# Mutating a minibinder against a Micromonosporaceae PKD domain-containing protein

The target was a PKD domain-containing protein from Micromonosporaceae, and the sequence may cover just one domain of it.

Target: MIPLGAGTLLEYRVTEAMWACTGVVRVAGFSFCLTDPDPPPRWHWQANDGGNGLVGATEGAVLVRTGCDGGWVNLSVELHAERPAPATVGWDEAVEISFRTAVGQSHVRSRRDGGTDFPRISFRGPGSYRIRVHARGRHHPAGGAVPDRPEDYLLQVWVAPPGHTEVLR

Starting binder, 71 residues: RRPGEARMTNNQTRPDGSEVEVVADSDDAGRWRVVSITTITSPDDVDERTDEDLPRDLTLDQLEAFMAELA

In silico complex, binder last:
Amino acid sequence: MIPLGAGTLLEYRVTEAMWACTGVVRVAGFSFCLTDPDPPPRWHWQANDGGNGLVGATEGAVLVRTGCDGGWVNLSVELHAERPAPATVGWDEAVEISFRTAVGQSHVRSRRDGGTDFPRISFRGPGSYRIRVHARGRHHPAGGAVPDRPEDYLLQVWVAPPGHTEVLR
Amino acid sequence: RRPGEARMTNNQTRPDGSEVEVVADSDDAGRWRVVSITTITSPDDVDERTDEDLPRDLTLDQLEAFMAELA
């Protein structure tokens, strides 16, 4: 029998993240994003995904590609004190990238407006972060009806030196 | 369509080693209310507040400030 003390402490947490937020984000142009305020013109062209097809970044901005052109998708964000274990079950795709922000005021946004219910992604201020993007349901059957929120995303964020893009799934 | 409610959780370890979890929910107008504060001092000493005196009608910035003050 597992000691109740150890299991009890863990059972009171929704996740081991310092911050976790679950909600929805509005999609526009097959994407949603994370940006500092006032990103430079044409920043989305500079946030090149390097061929992974899911996520790319430039200074102060991250572009996440979605399967739908508009509407809403489900999004969970986790901010971690240190690198979390990769999610291994239930996700179709996962890509880990580096993100640098000199301004340190990065938030999840739609490309059409700036409103957000999600916490500040750059939770330690200016610097370098790692972002692991998980996606599920991006590849829609042709001609099928699409539910209001057909796609699920999980972003895990922690402070780390810049590193190579890693396709985990 | 209008966004649904969001849920935010913050977990902190205080200098004395106790752990605090704060859970908050938003409405479709972007106003946040704190739903619970759970303090774990030891495996056998857990306190959970869920009463109506918990903060509500907060902006995101106010919620983040509230959670930071609990640390």

The site centred on the target strand running from Met18 through Thr22, together with nearby loops. The binder's first strand paired with it through backbone hydrogen bonds, while binder Met8, Asn10, Glu64 and Met67 gathered around target Trp19.

All structures and outcomes were computed rather than measured, with changes in binding reflecting how a prediction model rated each interface. Every mutation was in the binder, and each mutant was built from and compared with the best design so far, called the parent.

## 1. Methionine 8 to glutamate, glutamate 19 to isoleucine

Met8, on the binder's first strand, lay against target Trp19, Cys21 and Pro119. Glu19, on its second, grazed target Arg13. The modelled interface deteriorated sharply, and the parent was kept. The mutant could not be placed reliably. A charge in that greasy patch was a plausible cause, though neither mutation was tested alone.

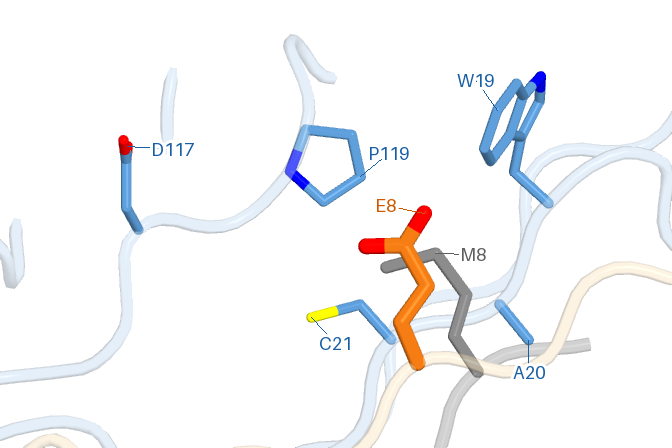
Methionine 8 to glutamate near target Trp19, Cys21 and Pro119, with the old side chain gray, the new one orange and target residues blue. The close-ups each come from a single predicted structure, whose polar contacts are dashed; some don't hold up in repeat predictions, and the text doesn't count them.

## 2. Aspartate 28 to alanine, leucine 63 to valine

Neither Asp28, in a binder loop, nor Leu63, in its helix, touched the target consistently. The modelled interface improved, making this the parent. The replacements also stayed clear, but binder Leu60 now met target Asp117 and Phe118, and binder Glu64 reached target Pro119. Perhaps the helix had settled more snugly.

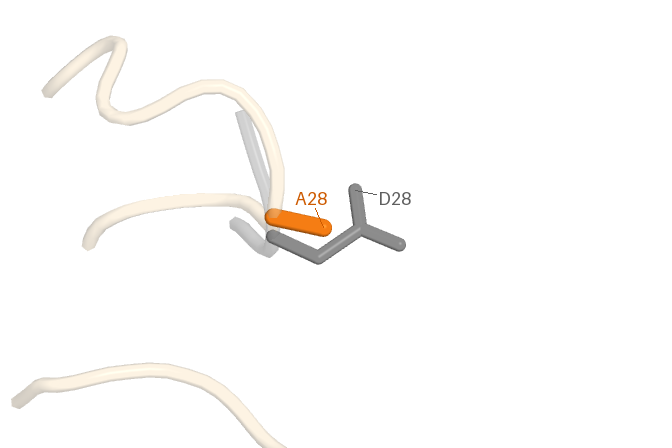
Aspartate 28 to alanine, with no target residue near enough to draw.

## 3. Phenylalanine 66 to tyrosine, glutamate 69 to glycine

Both helix positions lacked lasting target contacts. This pair improved the modelled interface and was carried forward. Neither new residue engaged the target, although binder Ala68 joined the cluster around target Trp19, suggesting an indirect benefit.

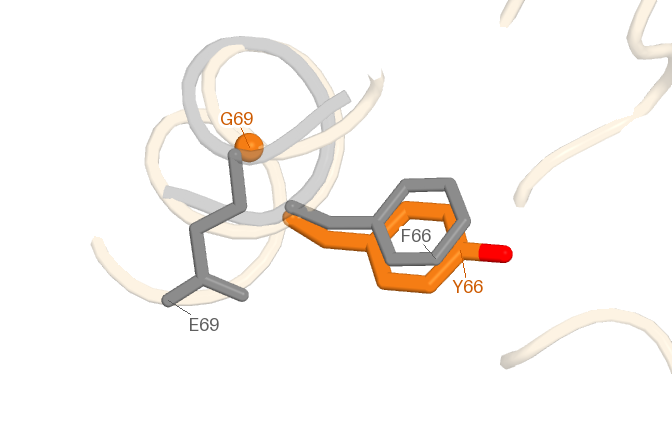
Phenylalanine 66 to tyrosine and glutamate 69 to glycine, with no target residue in drawing range.

## 4. Proline 3 to arginine, asparagine 10 to isoleucine

Pro3, in the binder's opening loop, rested on target Trp72. Binder Asn10 touched target Trp19 and hydrogen-bonded to the target backbone at Met18. A large deterioration of the modelled interface followed, so the parent stayed.

Both replacements kept their tryptophan contacts, but isoleucine's side chain cannot hydrogen-bond. The binder shifted, losing contacts that included the bond from its Glu64 to the backbone of target Arg120. The asparagine may have helped align the strand.

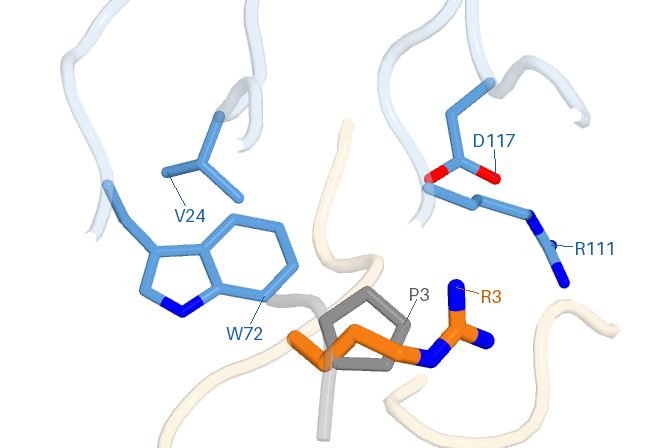
Proline 3 to arginine, shown with target Val24, Trp72, Arg111 and Asp117.

## 5. Arginine 1 to leucine, threonine 9 to isoleucine

The binder's terminal Arg1 brushed target Trp72, and its Thr9 paired backbones with target Ala20. The modelled interface improved, and this mutant became the parent.

In a shifted pose, binder Leu1 lay on target Thr22 and Gly23. Binder Ile9 kept the pairing and reached target Val14 and Thr15, while binder Asn11 gained bonds to the target backbone at Thr15 and Ala17. Isoleucine suits strands and offers more nonpolar surface than threonine, which may have contributed.

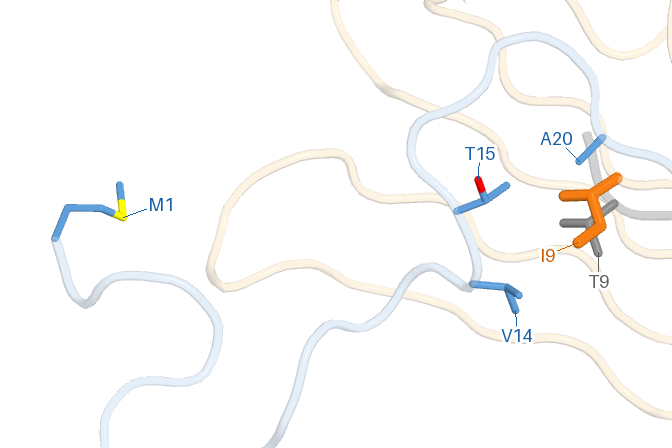
Threonine 9 to isoleucine beside target Val14, Thr15 and Ala20.

## 6. Asparagine 11 to aspartate, glutamate 19 to aspartate

Binder Asn11, on the first strand, bonded to the target backbone at Thr15, Ala17 and Met18. Binder Glu19 formed a salt bridge with target Arg13. These mutations made the modelled interface deteriorate badly and were dropped.

The pose moved, the salt bridge vanished, and binder Asp11 kept only its backbone pairing with target Met18. Aspartate probably fell short as a hydrogen-bond donor at one position and in reach at the other.

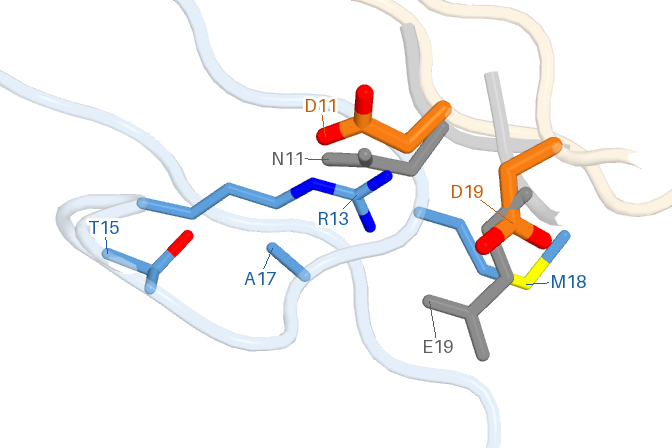
Asparagine 11 and glutamate 19, each to aspartate, with target Arg13, Thr15, Ala17 and Met18.

## 7. Alanine 6 to arginine, valine 46 to proline

Ala6, on the binder's first strand, skimmed target Thr22 and Thr116. Val46, on its fourth, touched target Tyr12. The modelled interface deteriorated steeply, leaving the parent in place.

Binder Arg6 reached target Cys21, Phe118 and the Val24 backbone, but the pose changed, other contacts broke, and binder Pro46 left the target. Arginine's bulk may have displaced the binder, or proline may have distorted its strand.

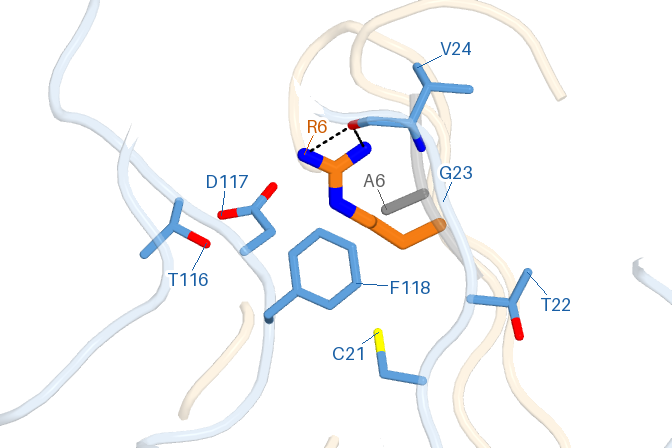
Alanine 6 to arginine among target Cys21, Thr22, Val24, Thr116 and Phe118.

## 8. Leucine 1 to arginine, glutamate 52 to aspartate

Binder Leu1 sat against target Thr22 and Gly23, whereas Glu52, in a binder loop, had no regular target partner. Here the modelled interface deteriorated, and the parent was retained. Binder Arg1 held target Thr22 but not Gly23, and binder Ile9 and Glu21 lost contacts with target Thr15. Those losses apparently outweighed new packing along target Asp117 to Pro119.

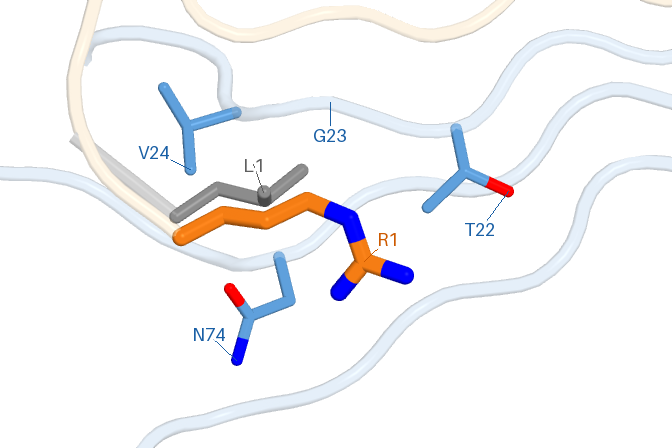
Leucine 1 to arginine near target Thr22, Gly23 and Val24.

## 9. Leucine 1 to arginine, serine 18 to threonine, glutamate 21 to arginine

Binder Leu1 again started on target Thr22 and Gly23. On the binder's second strand, Ser18 made no stable contact, while Glu21 touched target Arg13 and Val14 and bonded to the target backbone at Val14 and Thr15. Together the mutations improved the modelled interface, giving a new parent.

The pose shifted, and binder Arg1 hydrogen-bonded with target Thr22 and Arg149. Binder Pro3 gained target Val24, and binder Met8 and Glu64 gained target Pro119. Binder Arg21 made only glancing contact, and the salt bridge to target Arg13 disappeared. Given mutant 8, the value of Arg1 seemed to depend on the accompanying mutations.

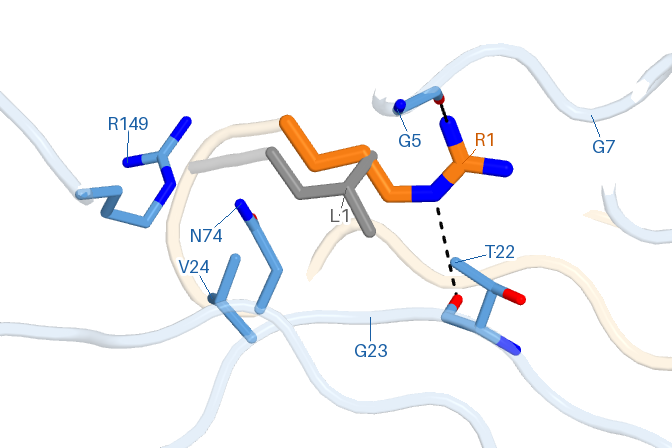
Leucine 1 to arginine with target Thr22, Gly23, Val24 and Arg149.

## 10. Arginine 7 to asparagine, arginine 21 to phenylalanine

Binder Arg7 paired backbones with target Thr22, and binder Arg21 lightly touched target Val14 and Thr15. The modelled interface deteriorated severely, so neither mutation was kept. No dependable pose emerged. Asparagine's lower strand propensity might have loosened the pairing, but there were no contacts to check this against.

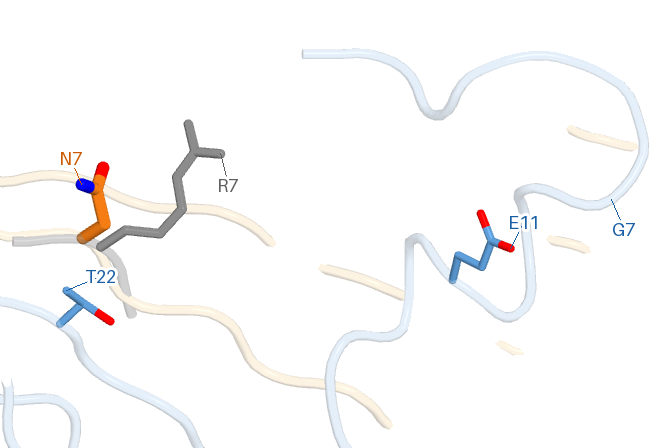
Arginine 7 to asparagine near target Gly7, Glu11 and Thr22.

## 11. Arginine 1 to glutamate, valine 23 to alanine

Binder Arg1 bonded with target Thr22 and Arg149, while Val23, on the binder's second strand, had no persistent contact. The result was a deterioration of the modelled interface, and the parent stood. Binder Glu1 merely brushed target Trp72 and Arg112, so losing the terminal hydrogen bonds was a likely cost.

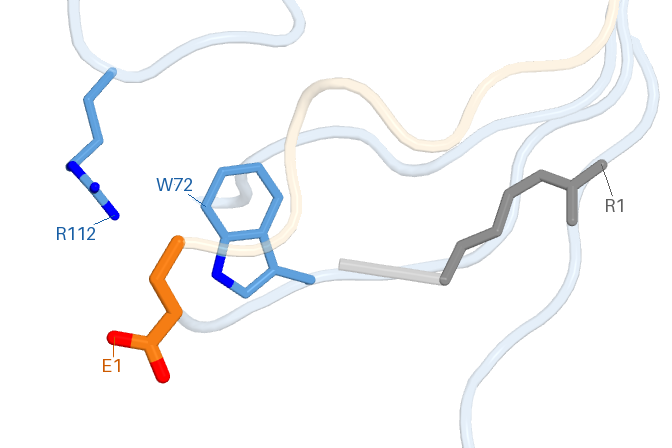
Arginine 1 to glutamate near target Trp72 and Arg112, with the old binder superimposed on the new pose.

## 12. Arginine 1 to lysine, arginine 7 to histidine

Both binder arginines bonded to the backbone of target Thr22, and Arg1 also to target Arg149. The modelled interface deteriorated, and the mutant was set aside. Binder His7 preserved the strand pairing, but Lys1 found no stable partner and binder Pro3 lost target Val24. Positive charge alone seemed insufficient at the terminus.

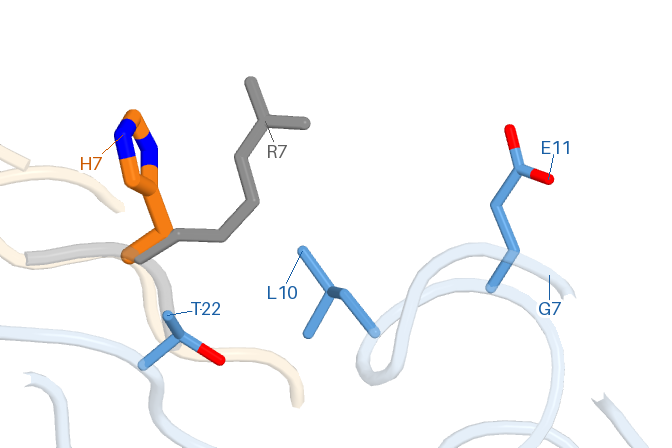
Arginine 7 to histidine beside target Leu10, Glu11 and Thr22.

## 13. Asparagine 11 to phenylalanine, alanine 68 to phenylalanine

Binder Asn11 bonded to the target backbone at Val14, Ala17 and Met18, and Ala68, in the binder's helix, touched target Trp19. With these mutations the modelled interface deteriorated greatly, and both were discarded.

Binder Phe11 kept the backbone pairing and met target Tyr12 but lost the other hydrogen bonds. Binder Phe68 made no steady contact. The rings probably could neither replace an amide nor fit where a methyl had.

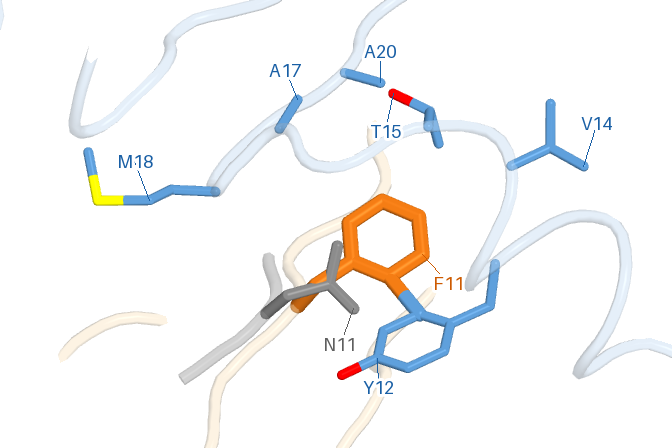
Asparagine 11 to phenylalanine with target Tyr12, Val14, Ala17 and Met18.

## 14. Alanine 6 to valine, methionine 8 to asparagine

Binder Ala6 lay just within reach of target Cys21 to Gly23 and Asp117, and binder Met8 pressed against target Trp19 and Pro119. The modelled interface deteriorated drastically, and the parent remained. The mutant's placement was uncertain. As in mutant 1, a polar residue had replaced the methionine, although crowding by valine could also have mattered.

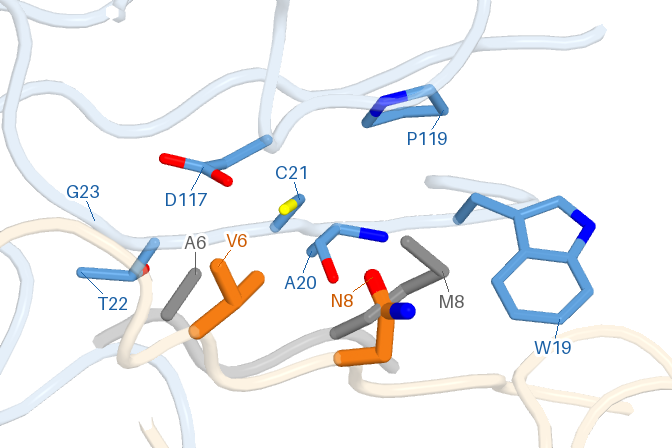
Methionine 8 to asparagine and alanine 6 to valine near target Trp19, Cys21, Asp117 and Pro119.

## 15. Isoleucine 9 to threonine, alanine 68 to arginine

Binder Ile9 paired with target Ala20, and binder Ala68 leaned on target Trp19. There was a major deterioration in the modelled interface, so the parent was unchanged.

Both contacts survived in a shifted pose, and binder Arg2 gained a salt bridge to target Asp117. However, binder Arg68 sat near target Arg120. Charge repulsion, the loss of isoleucine's nonpolar surface, or both could have been responsible.

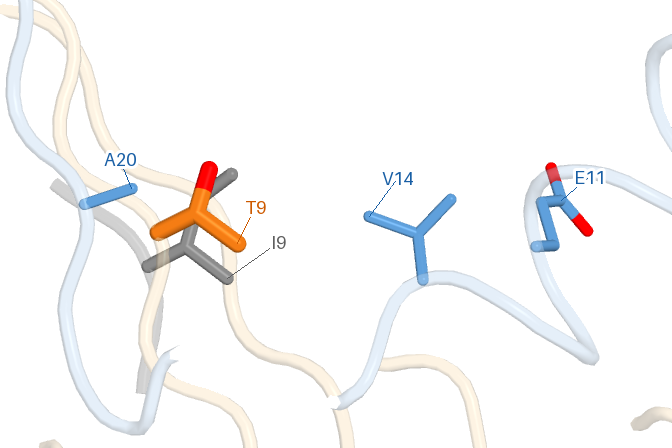
Isoleucine 9 to threonine beside target Glu11, Val14 and Ala20.

## 16. Proline 3 to leucine, isoleucine 9 to tryptophan, glutamate 64 to aspartate

Binder Pro3 touched target Val24 and Trp72, binder Ile9 paired with target Ala20, and binder Glu64 lay across target Trp19 and Pro119. The modelled interface deteriorated heavily, and the parent was kept. Without a trustworthy pose, a looser loop, a crowded strand and a shortened helix side chain all remained possible causes.

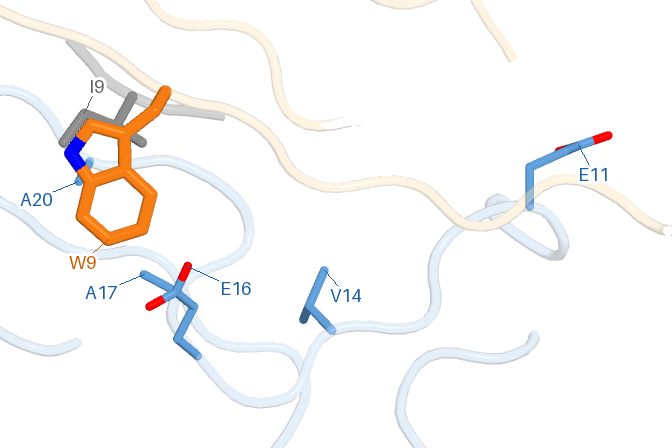
Isoleucine 9 to tryptophan among target Glu11, Val14, Ala17 and Ala20.

## 17. Arginine 2 to glutamine, arginine 21 to tyrosine, glutamate 64 to aspartate

Arg2, in the binder's opening loop, grazed target Val24 and Arg149, as binder Arg21 did target Val14 and Thr15. Binder Glu64 contacted target Trp19 and Pro119. This combination sharply deteriorated the modelled interface and was dropped. No reliable placement was found. Asp64 was shared with mutant 16, making it a suspect, but an aromatic at position 21 was shared with mutant 10.

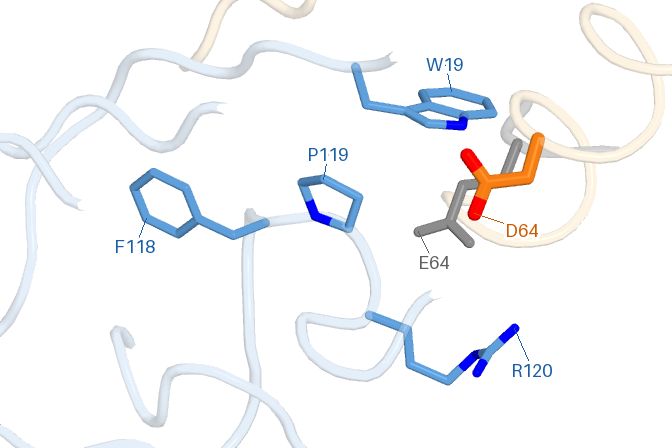
Glutamate 64 to aspartate near target Trp19, Pro119 and Arg120, with the mutant superimposed on the parent's pose.

## 18. Glutamate 64 to tyrosine, alanine 68 to glutamate

Both binder helix residues touched target Trp19, and Glu64 also met target Pro119. The modelled interface deteriorated by a wide margin, and the parent stayed. The replacements kept those contacts, and binder Leu60 even gained target Asp117, so the contacts did not explain this result.

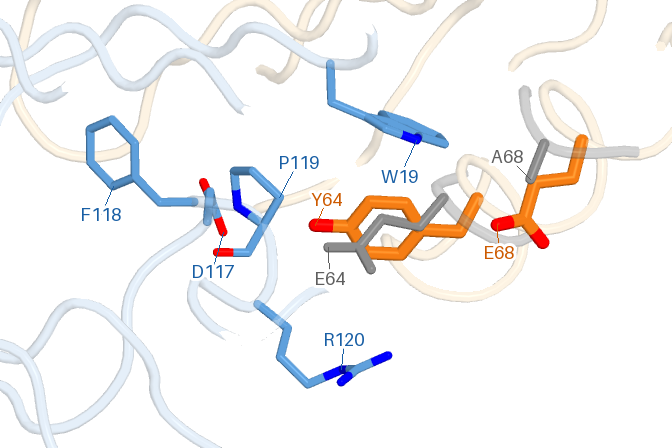
Glutamate 64 to tyrosine and alanine 68 to glutamate with target Trp19, Pro119 and Arg120.

## The final design and what the target favored

Mutant 9 was the best design, with a confidently modelled interface greatly improved over the start. It carried Ile9, Thr18, Arg21, Ala28, Val63, Tyr66 and Gly69, with position 1 back at arginine.

Final binder: RRPGEARMINNQTRPDGTEVRVVADSDAAGRWRVVSITTITSPDDVDERTDEDLPRDLTLDQVEAYMAGLA

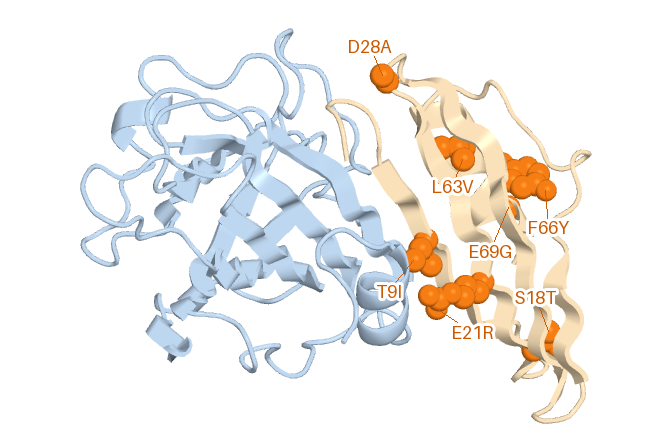
The whole final complex, with the target pale blue, the binder pale orange and side chains differing from the start as orange spheres.

Mutations always came in groups, so individual preferences were inferences. The predictions favored a binder strand pairing through positions 7, 9 and 11 with target Thr22, Ala20 and Met18. Along it, they favored small alanine at 6, arginine at 7, nonpolar methionine at 8 against target Trp19 and Pro119, isoleucine at 9, and asparagines at 10 and 11 to bond with the target backbone.

In the binder's helix, they favored Glu64, Met67 and a small Ala68 around target Trp19, with Leu60 against target Thr116 and Phe118. At the binder's terminus they favored Pro3 on target Val24 and Trp72, and a hydrogen-bonding Arg1 in the final context.

The changes to avoid, going by these predictions, were polar residues at binder position 8, loss of either asparagine's amide, extra bulk at 6 or 68, tryptophan at 9, aromatics at 21, and aspartate or tyrosine at 64.